The starting design was a nanobody whose CDR3 loop lay along the strands at the N-terminus of its target, the ribonuclease P protein component from Cycloclasticus.

Target sequence: MLTVLARKKNLSGARLGLAIAKKNVKRAVKRNAIKRVVRESFRQQKEHLSGYDFVILCRHKAASASKKELATSINRHWIRFMKSE

Starting design: QVQLVESGGGLVQAGGSLRLSCAASGRIDSSYVRGWFRQAQGKEREFVATISASGRRTYYTNSVKGRFTISRDDATNTVYLQMNSLKPEDTAIYYCAASLLIAVNPGDWEDAAEYWGQGTQVTVSS

This is the structural model for those sequences.
Amino acid sequence: MLTVLARKKNLSGARLGLAIAKKNVKRAVKRNAIKRVVRESFRQQKEHLSGYDFVILCRHKAASASKKELATSINRHWIRFMKSE
Amino acid sequence: QVQLVESGGGLVQAGGSLRLSCAASGRIDSSYVRGWFRQAQGKEREFVATISASGRRTYYTNSVKGRFTISRDDATNTVYLQMNSLKPEDTAIYYCAASLLIAVNPGDWEDAAEYWGQGTQVTVSS
């Protein structure tokens, strides 16, 4: 549903980019809803993600995902990243 | 121009071993994640292995675990794939790849790959 890519940097802090292609999520309301869920989750974890910049890609399956499913998915990615990094 | 060059492919009998090498040049340095993919005739390219920039984290597709080992030598800017206990189903063109990007889920790393080699053929006969 979501792909999370990271790049290590030599600076403190963390930044988030979102790449939600219209071809994968056609409705603007849905794209904005996804952005809000991902941004809020990132904001809650930002202190633990310092030293990296992130890009979130949406796959087609994200277009039909509920707000709760999206939040669960993105939170799992942060937990996995923090355990591996 | 940035290049990744694979070598070490060839014909080997089942049960045998090969070591593939992937030398990098240009701006691909020790800060890059490196990986191997393969493509058998008539099939989609598939993930084989990745190794982190530090060399401390490696990931393998299930079909090669315990048989293949990815490693890196940053002094020569070269990544290796040691392939042991080879099977005919390992027959494929093997590609190396590189990226500054980490995929949080390693199976998604193809989406992160920035540079690709031209490939080296591995053929495993029965």
């Amino acid at each position: 549903m979501l792909t999370v890519l990271a790049r290590k940097k030599n600076l403190s802090g963390a930044r988030l980019g979102l790449a939600i292609a219209k071809k994968n999520v056609k409705r603007a309301v849905k794209r904005n809803a996804i952005k809000r869920v991902v941004r809020e989750s990132f904001r809650q974890q930002k202190e633990h993600l310092s030293g990296y910049d992130f890009v979130i890609l949406c796959r087609h399956k994200a277009a039909s995902a509920s707000k709760k499913e999206l939040a669960t998915s993105i939170n799992r990615h942060w937990i996995r990243f923090m355990k591996s990094e | 121009q940035v290049q990744l060059v694979e070598s070490g492919g060839g014909l080997v009998q089942a049960g045998g071993s090969l070591r593939l090498s992937c030398a990098a040049s240009g701006r691909i340095d020790s800060s890059y994640v490196r990986g191997w993919f393969r493509q058998a005739q008539g099939k989609e390219r598939e993930f084989v292995a990745t190794i982190s920039a530090s060399g401390r984290r490696t990931y393998y597709t299930n079909s090669v675990k315990g048989r293949f080992t990815i490693s890196r030598d940053d002094a020569t800017n070269t990544v290796y794939l040691q392939m042991n206990s080879l099977k005919p189903e390992d027959t494929a063109i093997y590609y190396c790849a590189a990226s500054l990007l980490i995929a949080v889920n390693p199976g998604d790393w193809e989406d992160a790959a920035e540079y690709w080699g031209q490939g080296t053929q591995v053929t495993v006969s029965s």

Every structure and binding outcome here was computed from a model, not measured. Residues are numbered sequentially along each chain, without an antibody numbering scheme.

The binder's I102 and V104 made backbone hydrogen bonds with the target's A6 and V4, like one strand pairing with another, and V104 also rested against H77, R80 and F81 on a target helix. Nearby, the binder's L100 and L101 lay against the target's R7, A112 touched its L5, and D108 and D111 formed salt bridges with its R59. From CDR2, the binder's R57 reached the target's S84 and E85.

With L101D and V104W in the binder, the complex was predicted to be far less stable. The mutant had no reliable docked position, so its contacts could not be read. Tryptophan may have been too large for the valine's place between strand and helix, but a charge had also replaced a greasy side chain at 101, and either could have been responsible.

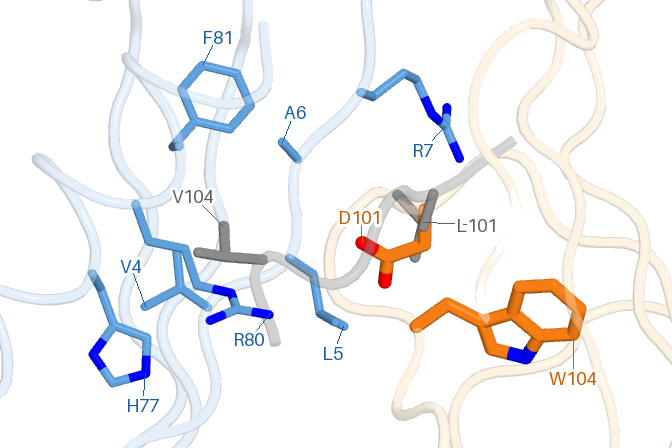
V104W and L101D laid onto the earlier design's pose near target V4, R7, H77, R80 and F81, with old side chains in gray, new ones in orange and target residues in blue. Each close-up shows one of several predicted models, with close polar atoms joined by dashes; the description keeps to bonds found in a majority of the models.

When R57S, Y59F, L100G and V104F were applied, predicted binding weakened sharply. Again the model could not place the binder with confidence. The mutant put another large ring at 104 while removing the side chains that had met the target's S84 and R7, so no single cause stood out.

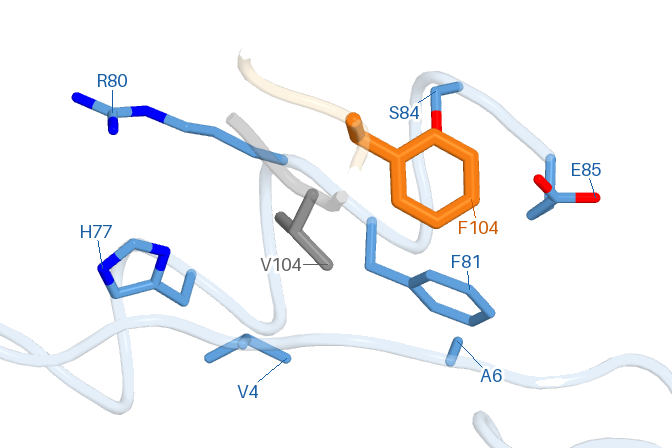
V104F with target V4, H77, R80 and F81.

Putting L101W into the binder raised its predicted affinity. The leucine had reached only the target's R7, whereas tryptophan spread over L5, A6, R7, D53, F54 and V55. A broad, flat ring can cover several neighboring strand residues at once, and that extra buried surface probably explained the gain. This mutant became the working design.

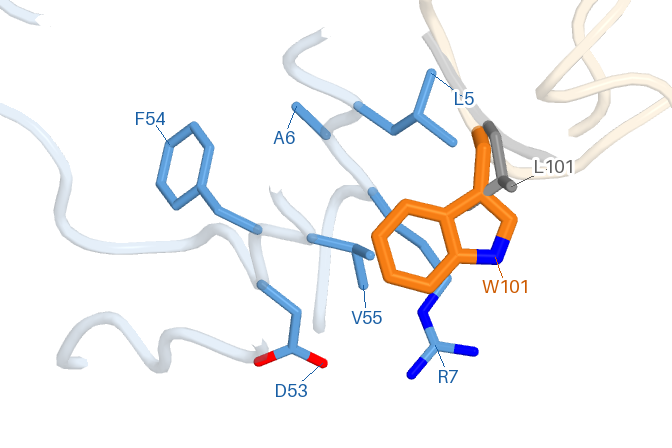
L101W with target L5, A6, R7, D53, F54 and V55.

With A112V, the working design remained the better predicted binder. Valine touched the target's L5 just as alanine had, but the binder's W101 lost the target's D53 and F54, and L100 lost R7. The branched side chain seemed to have nudged the loop out of place while gaining nothing itself.

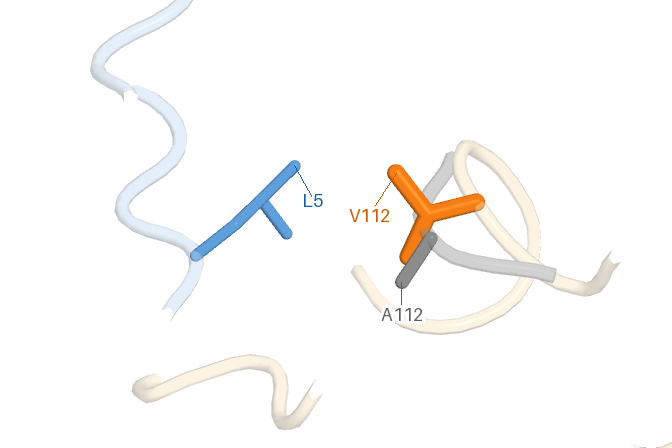
A112V with target L5.

Given D111Q, the modelled complex was about as stable as before. Glutamine gave up the salt bridge to the target's R59, kept the contact with its L57, and added packing and a hydrogen bond at T3. The trade looked even, suggesting that this position did not need a negative charge. The substitution was not kept.

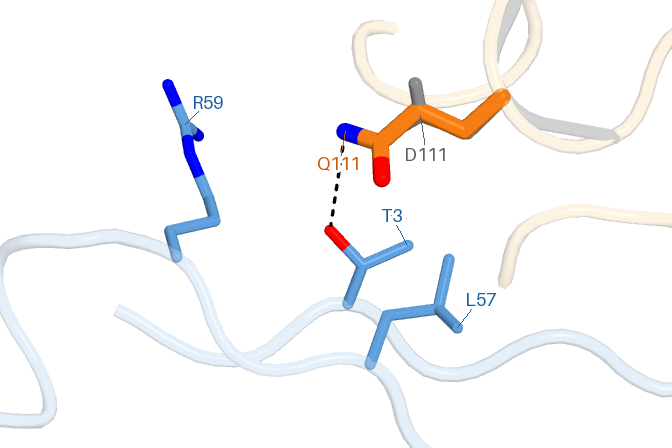
D111Q with target T3, L57 and R59.

When L100R was applied, predicted binding was essentially unchanged. Leucine's packing against the target's R7 gave way to two positive charges sitting close together. That would ordinarily be unfavorable, so position 100 probably contributed little, or left arginine enough freedom to soften the repulsion. The leucine stayed.

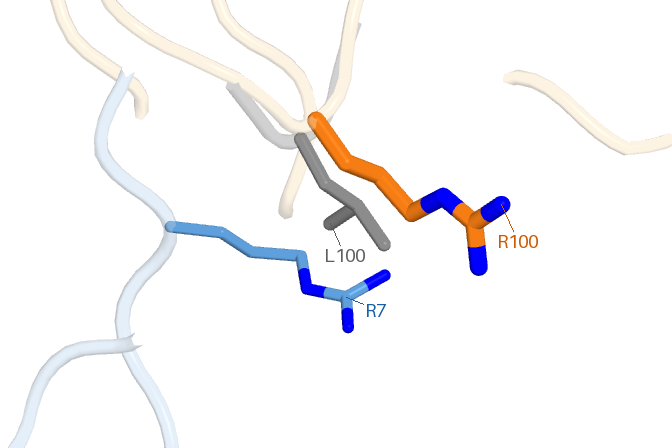
L100R with target R7.

Putting in W101M, I102W, V104Y and D108Q together made predicted affinity fall steeply. No trustworthy pose emerged. The mutant had removed the broad ring at 101 and the charge that paired with the target's R59, and it had enlarged both strand-pairing residues. Any of these could have disrupted the fit.

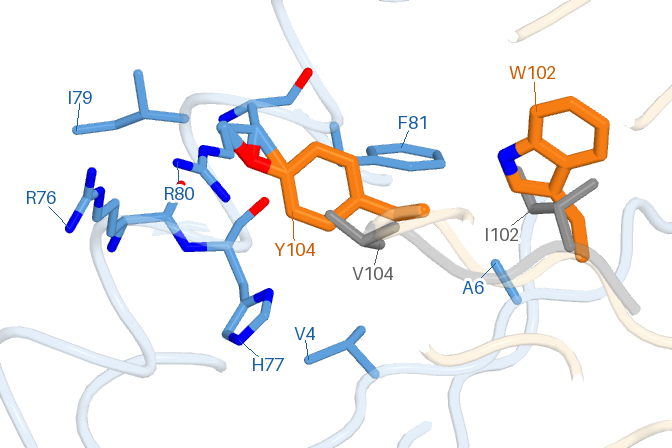
V104Y and I102W with target V4, A6, H77, R80 and F81.

With W101R, I102F, D108E and D111L, the mutant roughly matched the working design in predicted binding. Arginine at 101 covered less of the target than tryptophan and sat near the positive R7. Both salt bridges to the target's R59 disappeared, as did hydrogen bonds from the binder's N105 to the target's H77 and R80.

In return, F102 reached the target's Y52 and E85, E108 hydrogen-bonded to its T3, and the binder's R57 paired with E85. Gains and losses apparently cancelled, and the working design stayed as it was.

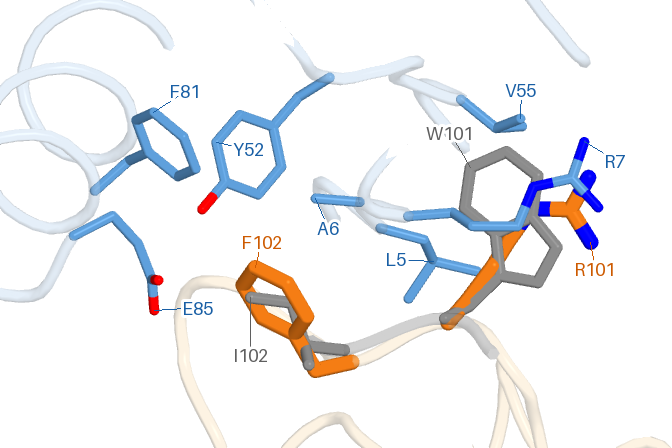
W101R and I102F with target L5, A6, R7, Y52, F81 and E85.

Given I102F alone, the complex was predicted to be more stable. Phenylalanine kept isoleucine's backbone bond to the target's A6 and its packing on A6 and F81, and it extended to Y52. Setting a ring among two target aromatics plausibly filled the site better, even though the binder's L100 slipped away from the target's R7. F102 joined W101 in the working design.

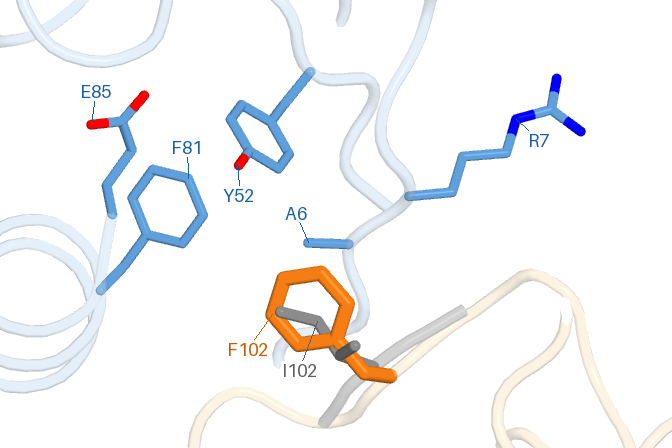
I102F with target A6, R7, Y52, F81 and E85.

When A103L was applied, predicted binding weakened. Alanine had only grazed the target's V4 and L5. Leucine packed against L5, and the binder's N105 gained contact with the target's H77, but D108 lost its salt bridge to R59. Extra bulk between the two strand-pairing residues may have shifted the loop at a cost the new contacts could not repay.

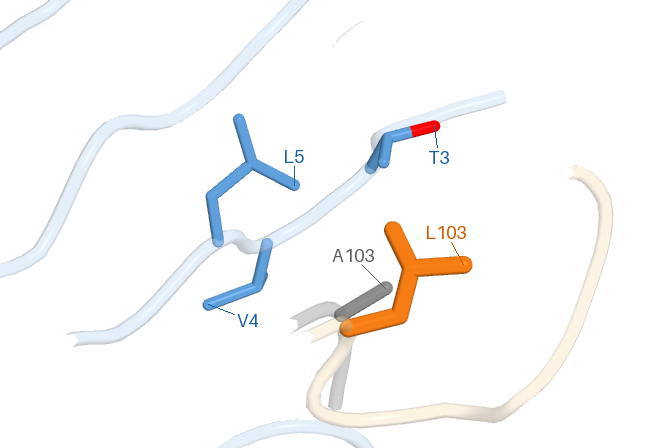
A103L with target T3, V4 and L5.

Putting E110G and D111Y into the binder raised its predicted affinity. Tyrosine traded aspartate's salt bridge and hydrogen bond for packing across the target's T3, L57 and R59, while the binder's D108 picked up a hydrogen bond to T3. An aromatic ring suits such a patch, since it can lie against both leucine and the long arm of arginine.

Position 110 had no lasting target contact before or after, which made tyrosine the likelier contributor, though glycine could have helped by changing the loop's shape. Both were carried forward.

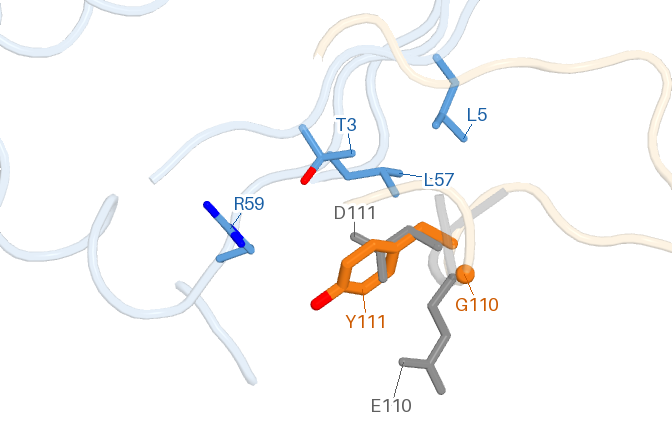
D111Y and E110G with target T3, L5, L57 and R59.

With R57Y, V104Y, N105D and D108Y, the working design remained by far the better predicted binder. The model found no dependable placement for the mutant. It combined another ring at 104 with changes to the residues that had bonded to the target's S84, H77, R80, T3 and R59, leaving too many suspects to separate.

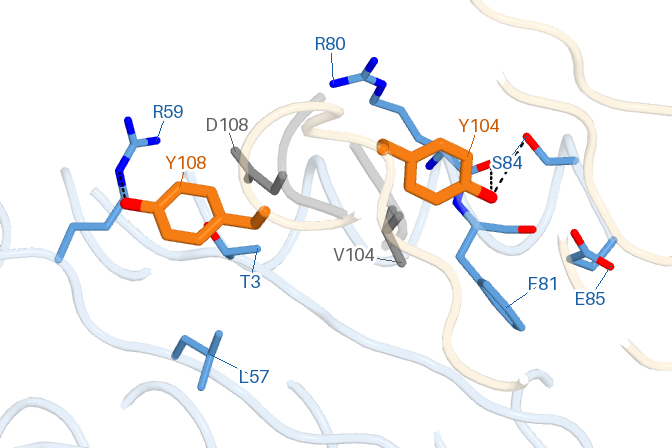
V104Y and D108Y with target T3, L57, R59, R80 and F81.

Given R57N, G107P, W109F and A113V, the modelled complex became more stable. The contacts did not explain why. Asparagine lost arginine's hydrogen bond to the target's S84 and only brushed that region, and the other three positions had no persistent target contact in either design. Proline might have stiffened CDR3 in a useful shape, but no mutant tested that separately. All four entered the working design.

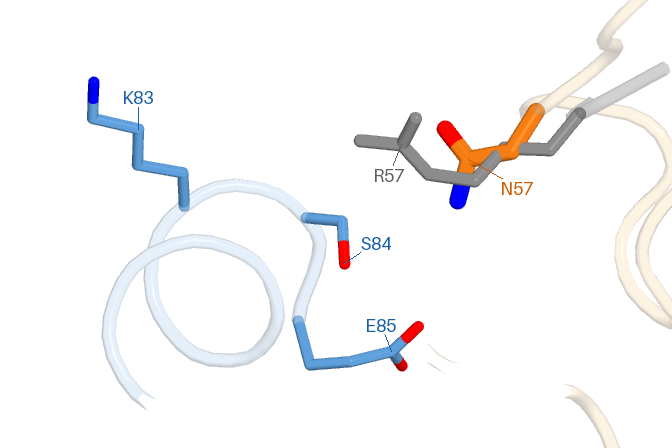
R57N with target K83, S84 and E85.

When N57L, F102L, N105S and A112Y were applied, predicted binding weakened greatly. The binder could no longer be docked convincingly. Losing the ring at 102 and enlarging 112 both ran against what single substitutions had favored earlier, although their shares of this result were unknown.

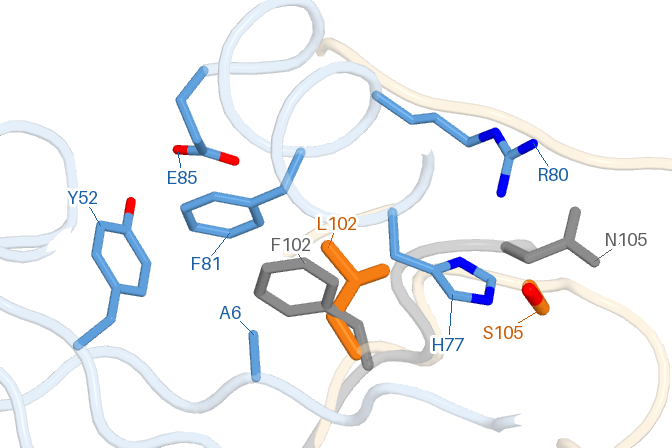
F102L and N105S with target A6, Y52, H77, R80, F81 and E85.

Putting in V104D, N105S, D108G and Y111L sent predicted affinity far down. Aspartate at 104 gained a salt bridge with the target's R80 and a hydrogen bond to H77, but lost both the backbone pairing and the packing with V4. Glycine at 108 abandoned the target's T3 and R59, and leucine at 111 hardly reached the patch that tyrosine had covered. The new charge pair apparently could not make up for so much loosening along the strand.

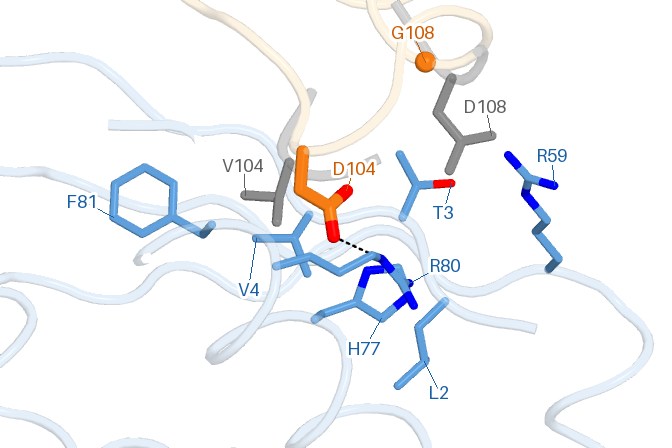
V104D and D108G with target T3, V4, R59, H77, R80 and F81.

With L100A, F102L, V104I and P106L, the working design was again predicted to bind far better than the mutant. Both backbone bonds to the target's strand survived, and the binder's N105 added more, to L2 and V4. However, leucine at 102 lost all of phenylalanine's packing on the target's A6, Y52, F81 and E85, and isoleucine at 104 lost hold of R80. Strand pairing seemed insufficient without well-fitted side chains, though the four substitutions could not be judged individually.

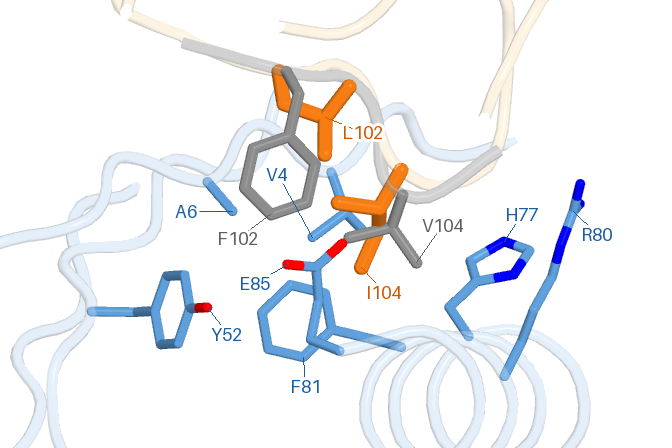
V104I and F102L with target V4, A6, Y52, H77, R80, F81 and E85.

The best design overall carried R57N, L101W, I102F, G107P, W109F, E110G, D111Y and A113V. It was predicted to bind far better than the starting nanobody, with a confidently modelled interface.

Final design: QVQLVESGGGLVQAGGSLRLSCAASGRIDSSYVRGWFRQAQGKEREFVATISASGRNTYYTNSVKGRFTISRDDATNTVYLQMNSLKPEDTAIYYCAASLWFAVNPPDFGYAVEYWGQGTQVTVSS

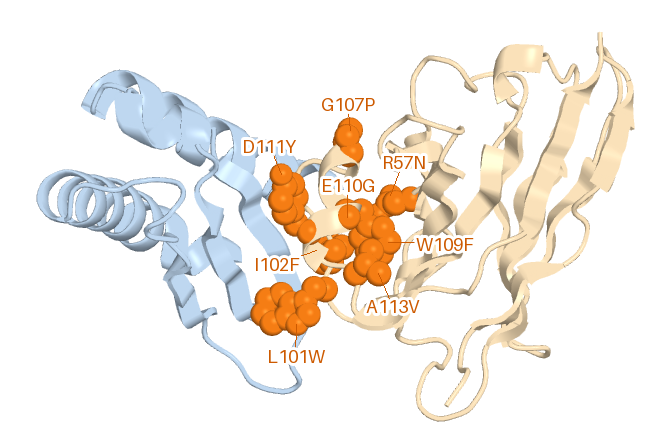
The whole final complex, with the target in pale blue, the binder in pale orange and side chains that differ from the start as orange spheres.

For this target, the predictions favored a CDR3 that paired its backbone with the target's V4 and A6 and spread aromatic rings over the surrounding surface. Tryptophan at binder position 101 covered the strands around the target's L5, R7 and V55, and phenylalanine at 102 met its Y52 and F81. Each improved predicted binding on its own. Tyrosine at 111, introduced alongside G110, lay over the target's T3, L57 and R59, while aspartate at 108 supplied a hydrogen bond to T3 and a salt bridge to R59.

Elsewhere the predictions favored small side chains: alanine at binder positions 103 and 112, and valine at 104 between the target's strand and helix. Every mutant that replaced that valine fared far worse, although each carried other substitutions too. The changes to avoid, on this computed evidence, were added bulk at those three positions, shrinking the ring at 102, and giving up backbone pairing for a new charge pair.